# Shaping a minibinder for an RNA methyltransferase

The target is 16S rRNA (uracil(1498)-N(3))-methyltransferase from Pentapetalae, possibly just one domain of it. Its site spans several strands, with neighbouring loops and helices.

Target sequence: MIIQGGIVRVQGDEFWHMTKVLRLRTNDRVELFNGKGGLIQGLIQSVDRSGLDFVALEDPKSALPQSTQWHVFAAFGTLKGGRADWLVEKCTELGASSLTPLLTERSPTVSENRLDRLQRVNMAAAKQCQRLHEMILNPPKNINGLLPLVAESKLAFLAVAEGTPLVSALTSSGTESSGFIVVGPEGDFTEKEVNELMQAGAISVGLGPHRLRVETATVALLATLMLWSDSQKTCDTLSHSQG

Starting binder, 77 residues: MSEEIEEDFERVLEFAKEEKPDYEPEHSVAYVDDSGKTTRIFAFLFKNKENGRIQNFIYVWNFKKKEVWPYHIFIRR

Every structure and binding effect here is a model's prediction, a presumably reasonable guess rather than a measurement. Each design is compared with the incumbent, the best so far. Edited residues belong to the binder, and the residues they touch belong to the target.

## The binder's strands and their flanks

Q: Would K37P+L45F strengthen the binder's grip? Its loop residue Lys37 hydrogen-bonds through its backbone to target Asp59, and strand residue Leu45 rests against Gln11.

A: No, the predicted grip weakens. Phe45 adds contact with Arg9, but Pro37 only packs against Asp59. Proline lacks a backbone NH, which may explain the lost bond, though the edits are not separated here.

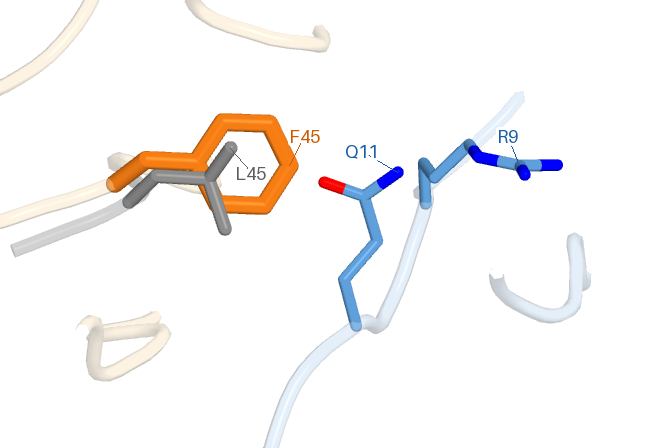
L45F beside target Arg9 and Gln11, with the old side chain gray, the new one orange and target residues blue. Dashes in these pictures mark polar contacts in a single prediction; the text goes by what most predictions agree on, which may be fewer bonds.

Q: Is F74R worth ordering? Phe74, on the binder's last strand, pairs backbones with target Glu31 and contacts Glu31, Phe33, Leu39, Gln130 and Leu132.

A: Predicted binding improves, and F74R becomes the incumbent. Arg74 gives up Leu39 but adds a salt bridge to Glu31 and a hydrogen bond to Gln130's backbone. Its long stem and charged tip probably suit this partly greasy, partly acidic patch.

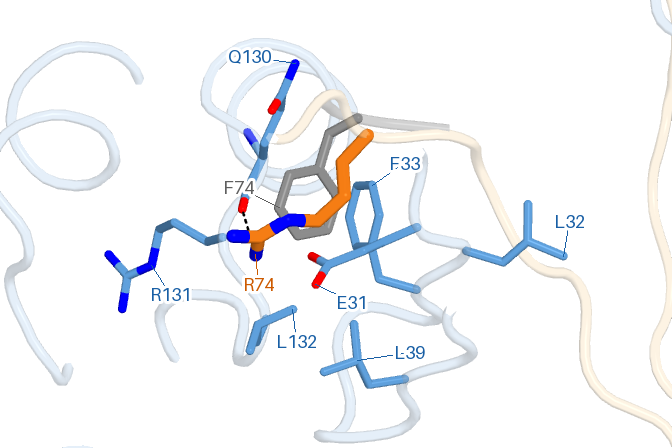
F74R among target Glu31, Phe33, Leu39, Gln130 and Leu132.

Q: Does N56K make a better or worse binder? Strand residue Asn56 touches target Val10 and hydrogen-bonds to Gln11's backbone.

A: A far worse one, by prediction. The model cannot place the binder with confidence, so there are no contacts to interpret. Perhaps lysine is too long, or its charge too costly, so near the target's strand.

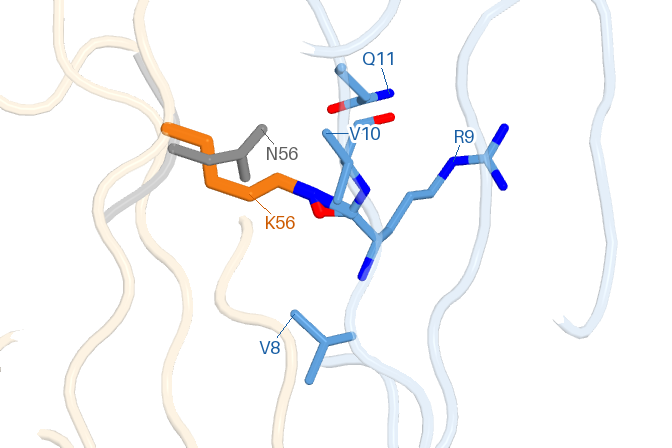
N56K near target Val10 and Gln11.

Q: Would M1Q+I58V outcompete the incumbent? The binder's Met1 has no lasting contact, while strand residue Ile58 leans on target Leu32.

A: No, it is predicted to lose. Gln1 also stays unengaged, and Val58 only grazes Leu32. Valine, a carbon shorter, may leave a gap in the hydrophobic packing.

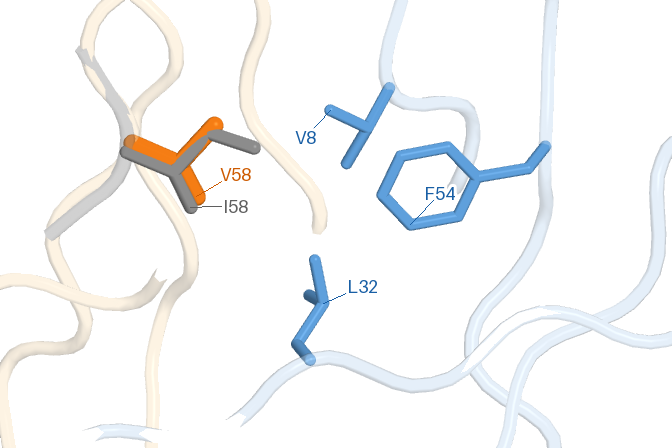
I58V beside target Val8, Leu32 and Phe54.

Q: Does F9Y+P70Y push affinity up or down? In the incumbent, helix residue Phe9 has no consistent partner, and Pro70 brushes target Phe33 and Asn34.

A: Down, in the prediction. Tyr9 meets Ile2, while Tyr70 merely skims Phe33, Asn34 and Lys127. Backbone pairing with the target's first residues shifts, and binder Ile41 loses Leu32. Neither edit can be blamed individually.

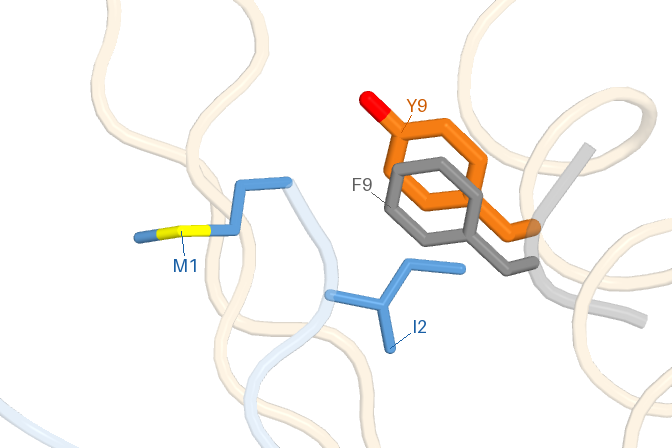
F9Y beside target Met1 and Ile2.

Q: Would I58V alone, shortening the side chain against target Leu32, tighten the grip?

A: No, the modelled grip loosens. Val58 again scarcely reaches Leu32, and binder Ile41 loses it too. This edit could therefore account for the earlier pair's decline, probably by underfilling this spot.

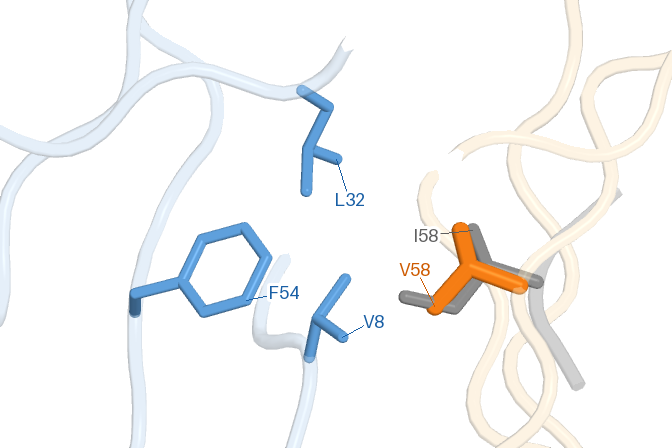
I58V with target Val8, Leu32 and Phe54.

## Around target Glu31 and Phe33

Q: Does K37Q+R74H bind better or worse? Lys37 bonds through its backbone to target Asp59, and Arg74 holds Glu31 and Gln130 while touching Phe33 and Leu132.

A: Worse; predicted binding drops. Gln37 preserves its bond, but His74 loses the salt bridge, the Gln130 hydrogen bond and the Leu132 contact. Short and mostly neutral, histidine is the likelier cause.

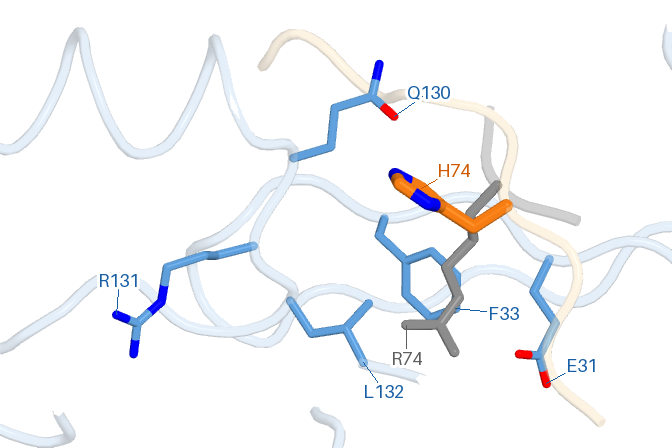
R74H among target Glu31, Phe33, Gln130 and Leu132.

Q: How would you judge F9V+H72Q? Phe9 lacks a regular partner, and strand residue His72 pairs backbones with target Phe33 and touches Phe33 and Lys127.

A: The predicted binding stays comparable, so the incumbent remains. Val9 finds Ile3, and Gln72 keeps Phe33 but releases Lys127. Backbone pairing may matter more here than the histidine ring.

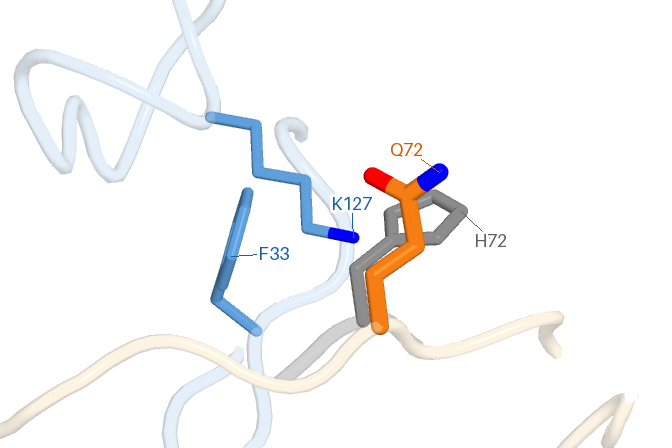
H72Q beside target Phe33 and Lys127.

Q: Would I5V+Y71R beat the incumbent? Helix residue Ile5 makes no stable contact, while loop residue Tyr71 nestles among target Leu32, Phe33, Asn34, Gly38 and Ile40.

A: No, it is predicted to lose badly, and no reliable binding arrangement emerges. Putting a charge into the ring's largely nonpolar berth seems the likely trouble, although I5V might disturb the binder's fold.

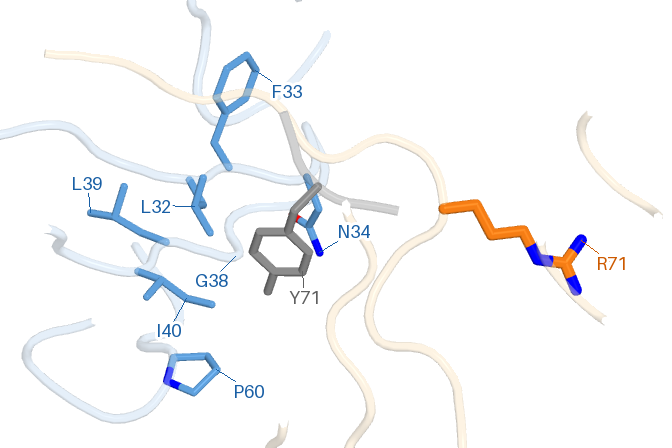
Y71R, laid onto the earlier design's pose, among target Leu32, Phe33, Asn34, Gly38 and Ile40.

Q: Which way does L45F+I75V move affinity? Leu45 touches target Gln11, and Ile75, in the binder's tail, touches Leu22 and Leu24.

A: Neither way, the model suggests. Both replacements keep those partners, so modest changes in hydrophobic size seem tolerable. That casts more suspicion on proline in K37P+L45F.

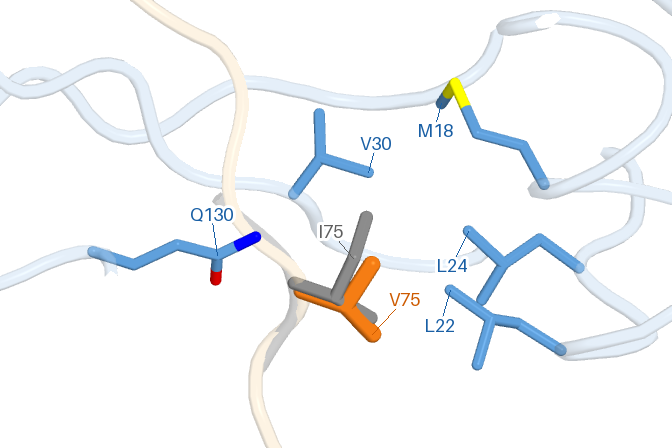
I75V near target Leu22, Leu24 and Val30.

Q: Would R74Q strengthen the hold? It replaces the arginine that engages target Glu31, Phe33, Gln130 and Leu132.

A: No, the computed hold weakens. Gln74 keeps the backbone pairing but loses the salt bridge, the Gln130 hydrogen bond and Leu132. Polarity without arginine's charge and reach appears insufficient.

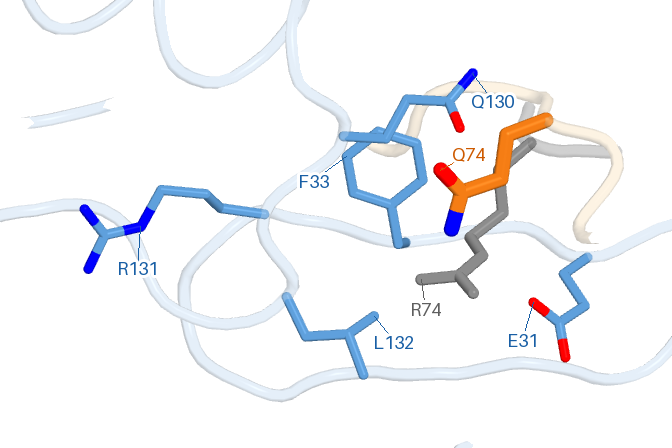
R74Q among target Glu31, Phe33, Gln130 and Leu132.

## The binder's tip, loop and sheet

Q: Should I order M1W, which changes the binder's unengaged first residue?

A: Predicted binding is about the same, so the edit is not kept. Trp1 hydrogen-bonds to target Gln4, but through its backbone, so the large ring apparently adds little.

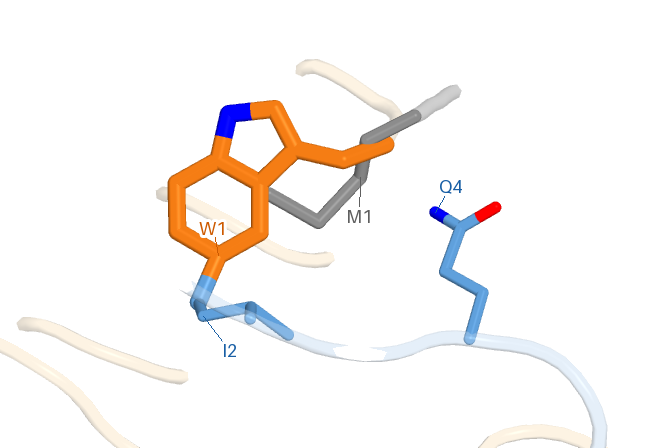
M1W near target Ile2 and Gln4.

Q: Is M1N+Y71W a better or worse binder? Met1 has no fixed partner, and Tyr71 sits against target Leu32, Phe33, Asn34, Gly38 and Ile40.

A: A better one, by prediction, and it becomes the incumbent, with F74R retained. Trp71 keeps those neighbours and reaches Leu39 and Pro60, while binder Trp69 gains a hydrogen bond to Asn34's backbone. Asn1 remains unengaged. The broader ring probably fills the space better, though Y71W is not tested alone.

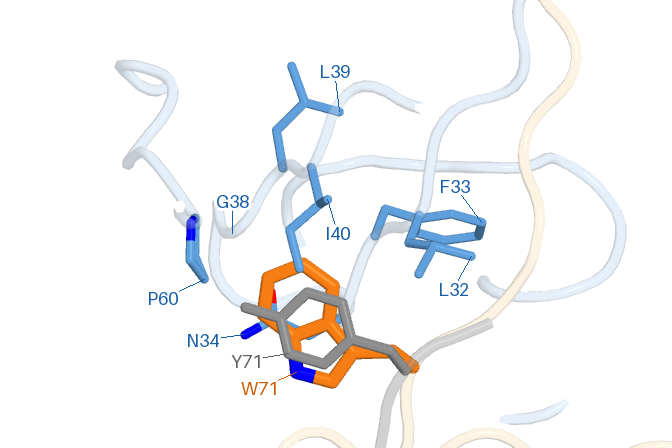
Y71W among target Leu32, Phe33, Asn34, Gly38, Leu39, Ile40 and Pro60.

Q: Would L45D outcompete this incumbent? Leu45 lies against target Gln11.

A: No, it is expected to lose. Asp45 hardly meets Gln11, and binder Asn56 loses its bond to that residue's backbone. Leucine and phenylalanine both cover Gln11, whereas a short, charged side chain apparently cannot.

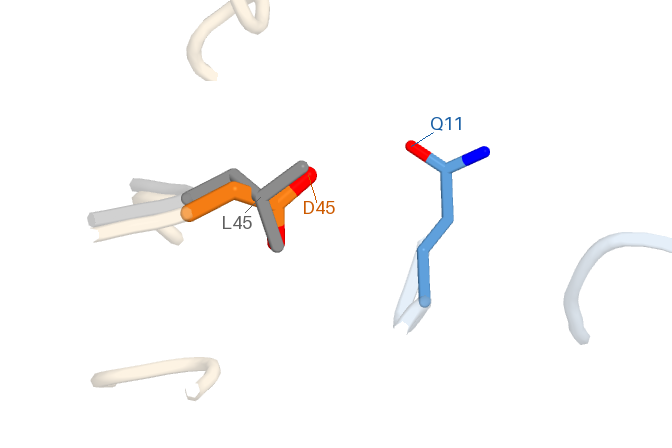
L45D beside target Gln11.

Q: Does R74K raise or lower affinity? Arg74 forms a salt bridge with target Glu31 and a hydrogen bond with Gln130's backbone.

A: It lowers predicted affinity. Lys74 keeps the packing but makes neither of those bonds. Positive charge alone seems inadequate, perhaps because arginine's broad guanidinium group offers hydrogen bonds in more directions.

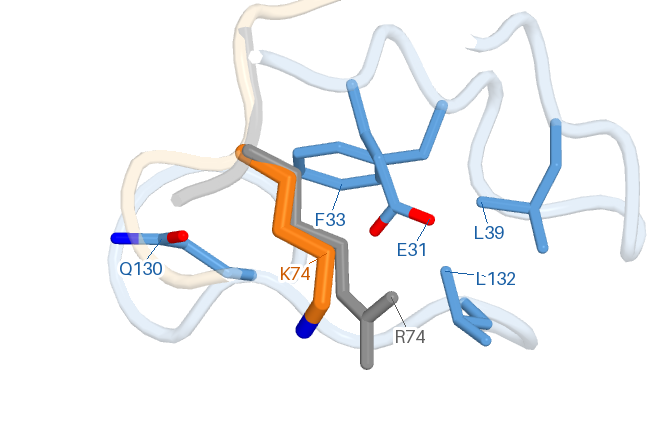
R74K among target Glu31, Phe33, Gln130 and Leu132.

Q: Would N56T improve the grip? Asn56 touches target Val10 and Gln11 and hydrogen-bonds to Gln11's backbone.

A: No, predicted binding stays roughly where it was, and Asn56 remains. Thr56 preserves that bond and the Val10 contact, suggesting that a compact, neutral, polar residue fits where lysine does not. Binder Arg74 loses its Gln130 hydrogen bond here, so that bond alone may not be decisive.

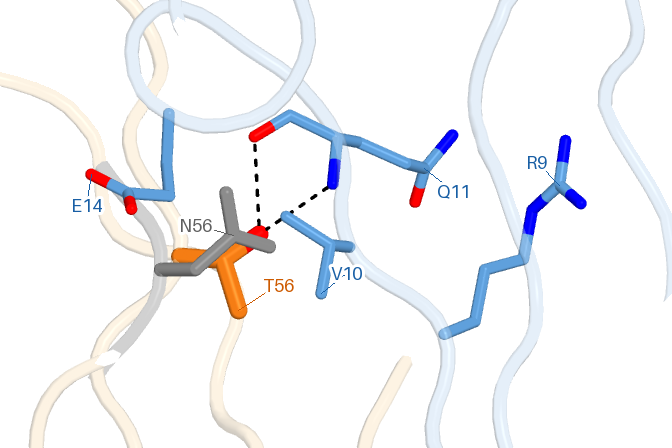
N56T near target Val10 and Gln11.

Q: Does R74W+I75V bind better or worse? Arg74 bonds to target Glu31 and Gln130, while Ile75 now touches Leu22, Leu24 and Val30 and bonds through its backbone to Gln130.

A: Worse; modelled binding falls. Trp74 adds Leu39 but forfeits the salt bridge, Val75 loses Val30, and neither bonds to Gln130. Since I75V was tolerated in an earlier pair, losing arginine is the likelier explanation.

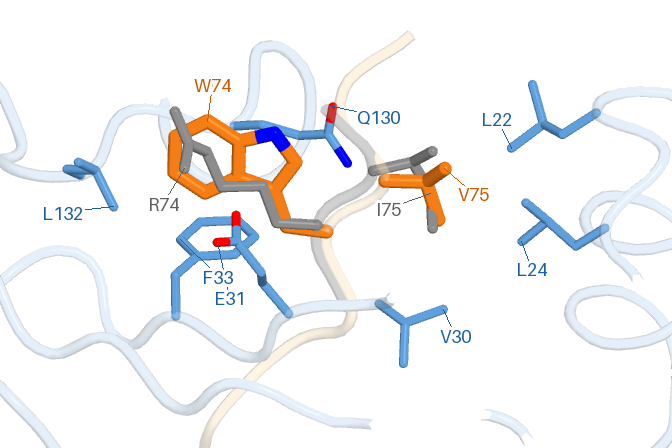
R74W+I75V among target Leu22, Leu24, Val30, Glu31, Phe33, Gln130 and Leu132.

## What the target wants

The best design overall carries M1N+Y71W+F74R. It is predicted to bind far better than the start, with a confidently modelled interface.

Final sequence: NSEEIEEDFERVLEFAKEEKPDYEPEHSVAYVDDSGKTTRIFAFLFKNKENGRIQNFIYVWNFKKKEVWPWHIRIRR

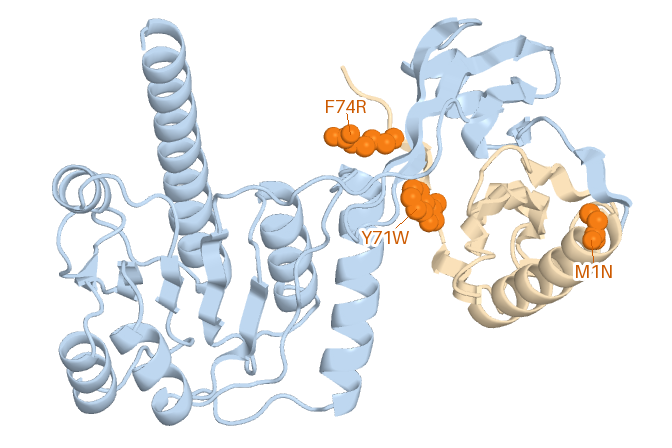
The whole final complex, with the target pale blue, the binder pale orange and side chains that differ from the start as orange spheres.

The predictions favor a framework of backbone pairing: binder residues 28 to 32 along target Ile2 to Gly6, and binder His72 and Arg74 along target Phe33 and Glu31.

On that framework, they favor arginine at binder position 74, the only residue tried there that forms a salt bridge with target Glu31. Position 71 appears to want a large aromatic, preferably tryptophan, and position 58 an isoleucine that reaches target Leu32. Position 56 suits asparagine or threonine, and positions 45 and 75 suit hydrophobic side chains. Position 1 seems to contribute little.

The predictions argue against lysine at 56, aspartate at 45, valine at 58 and replacing Arg74. Arginine at 71 and proline at 37 also look risky, though each is seen only alongside another edit.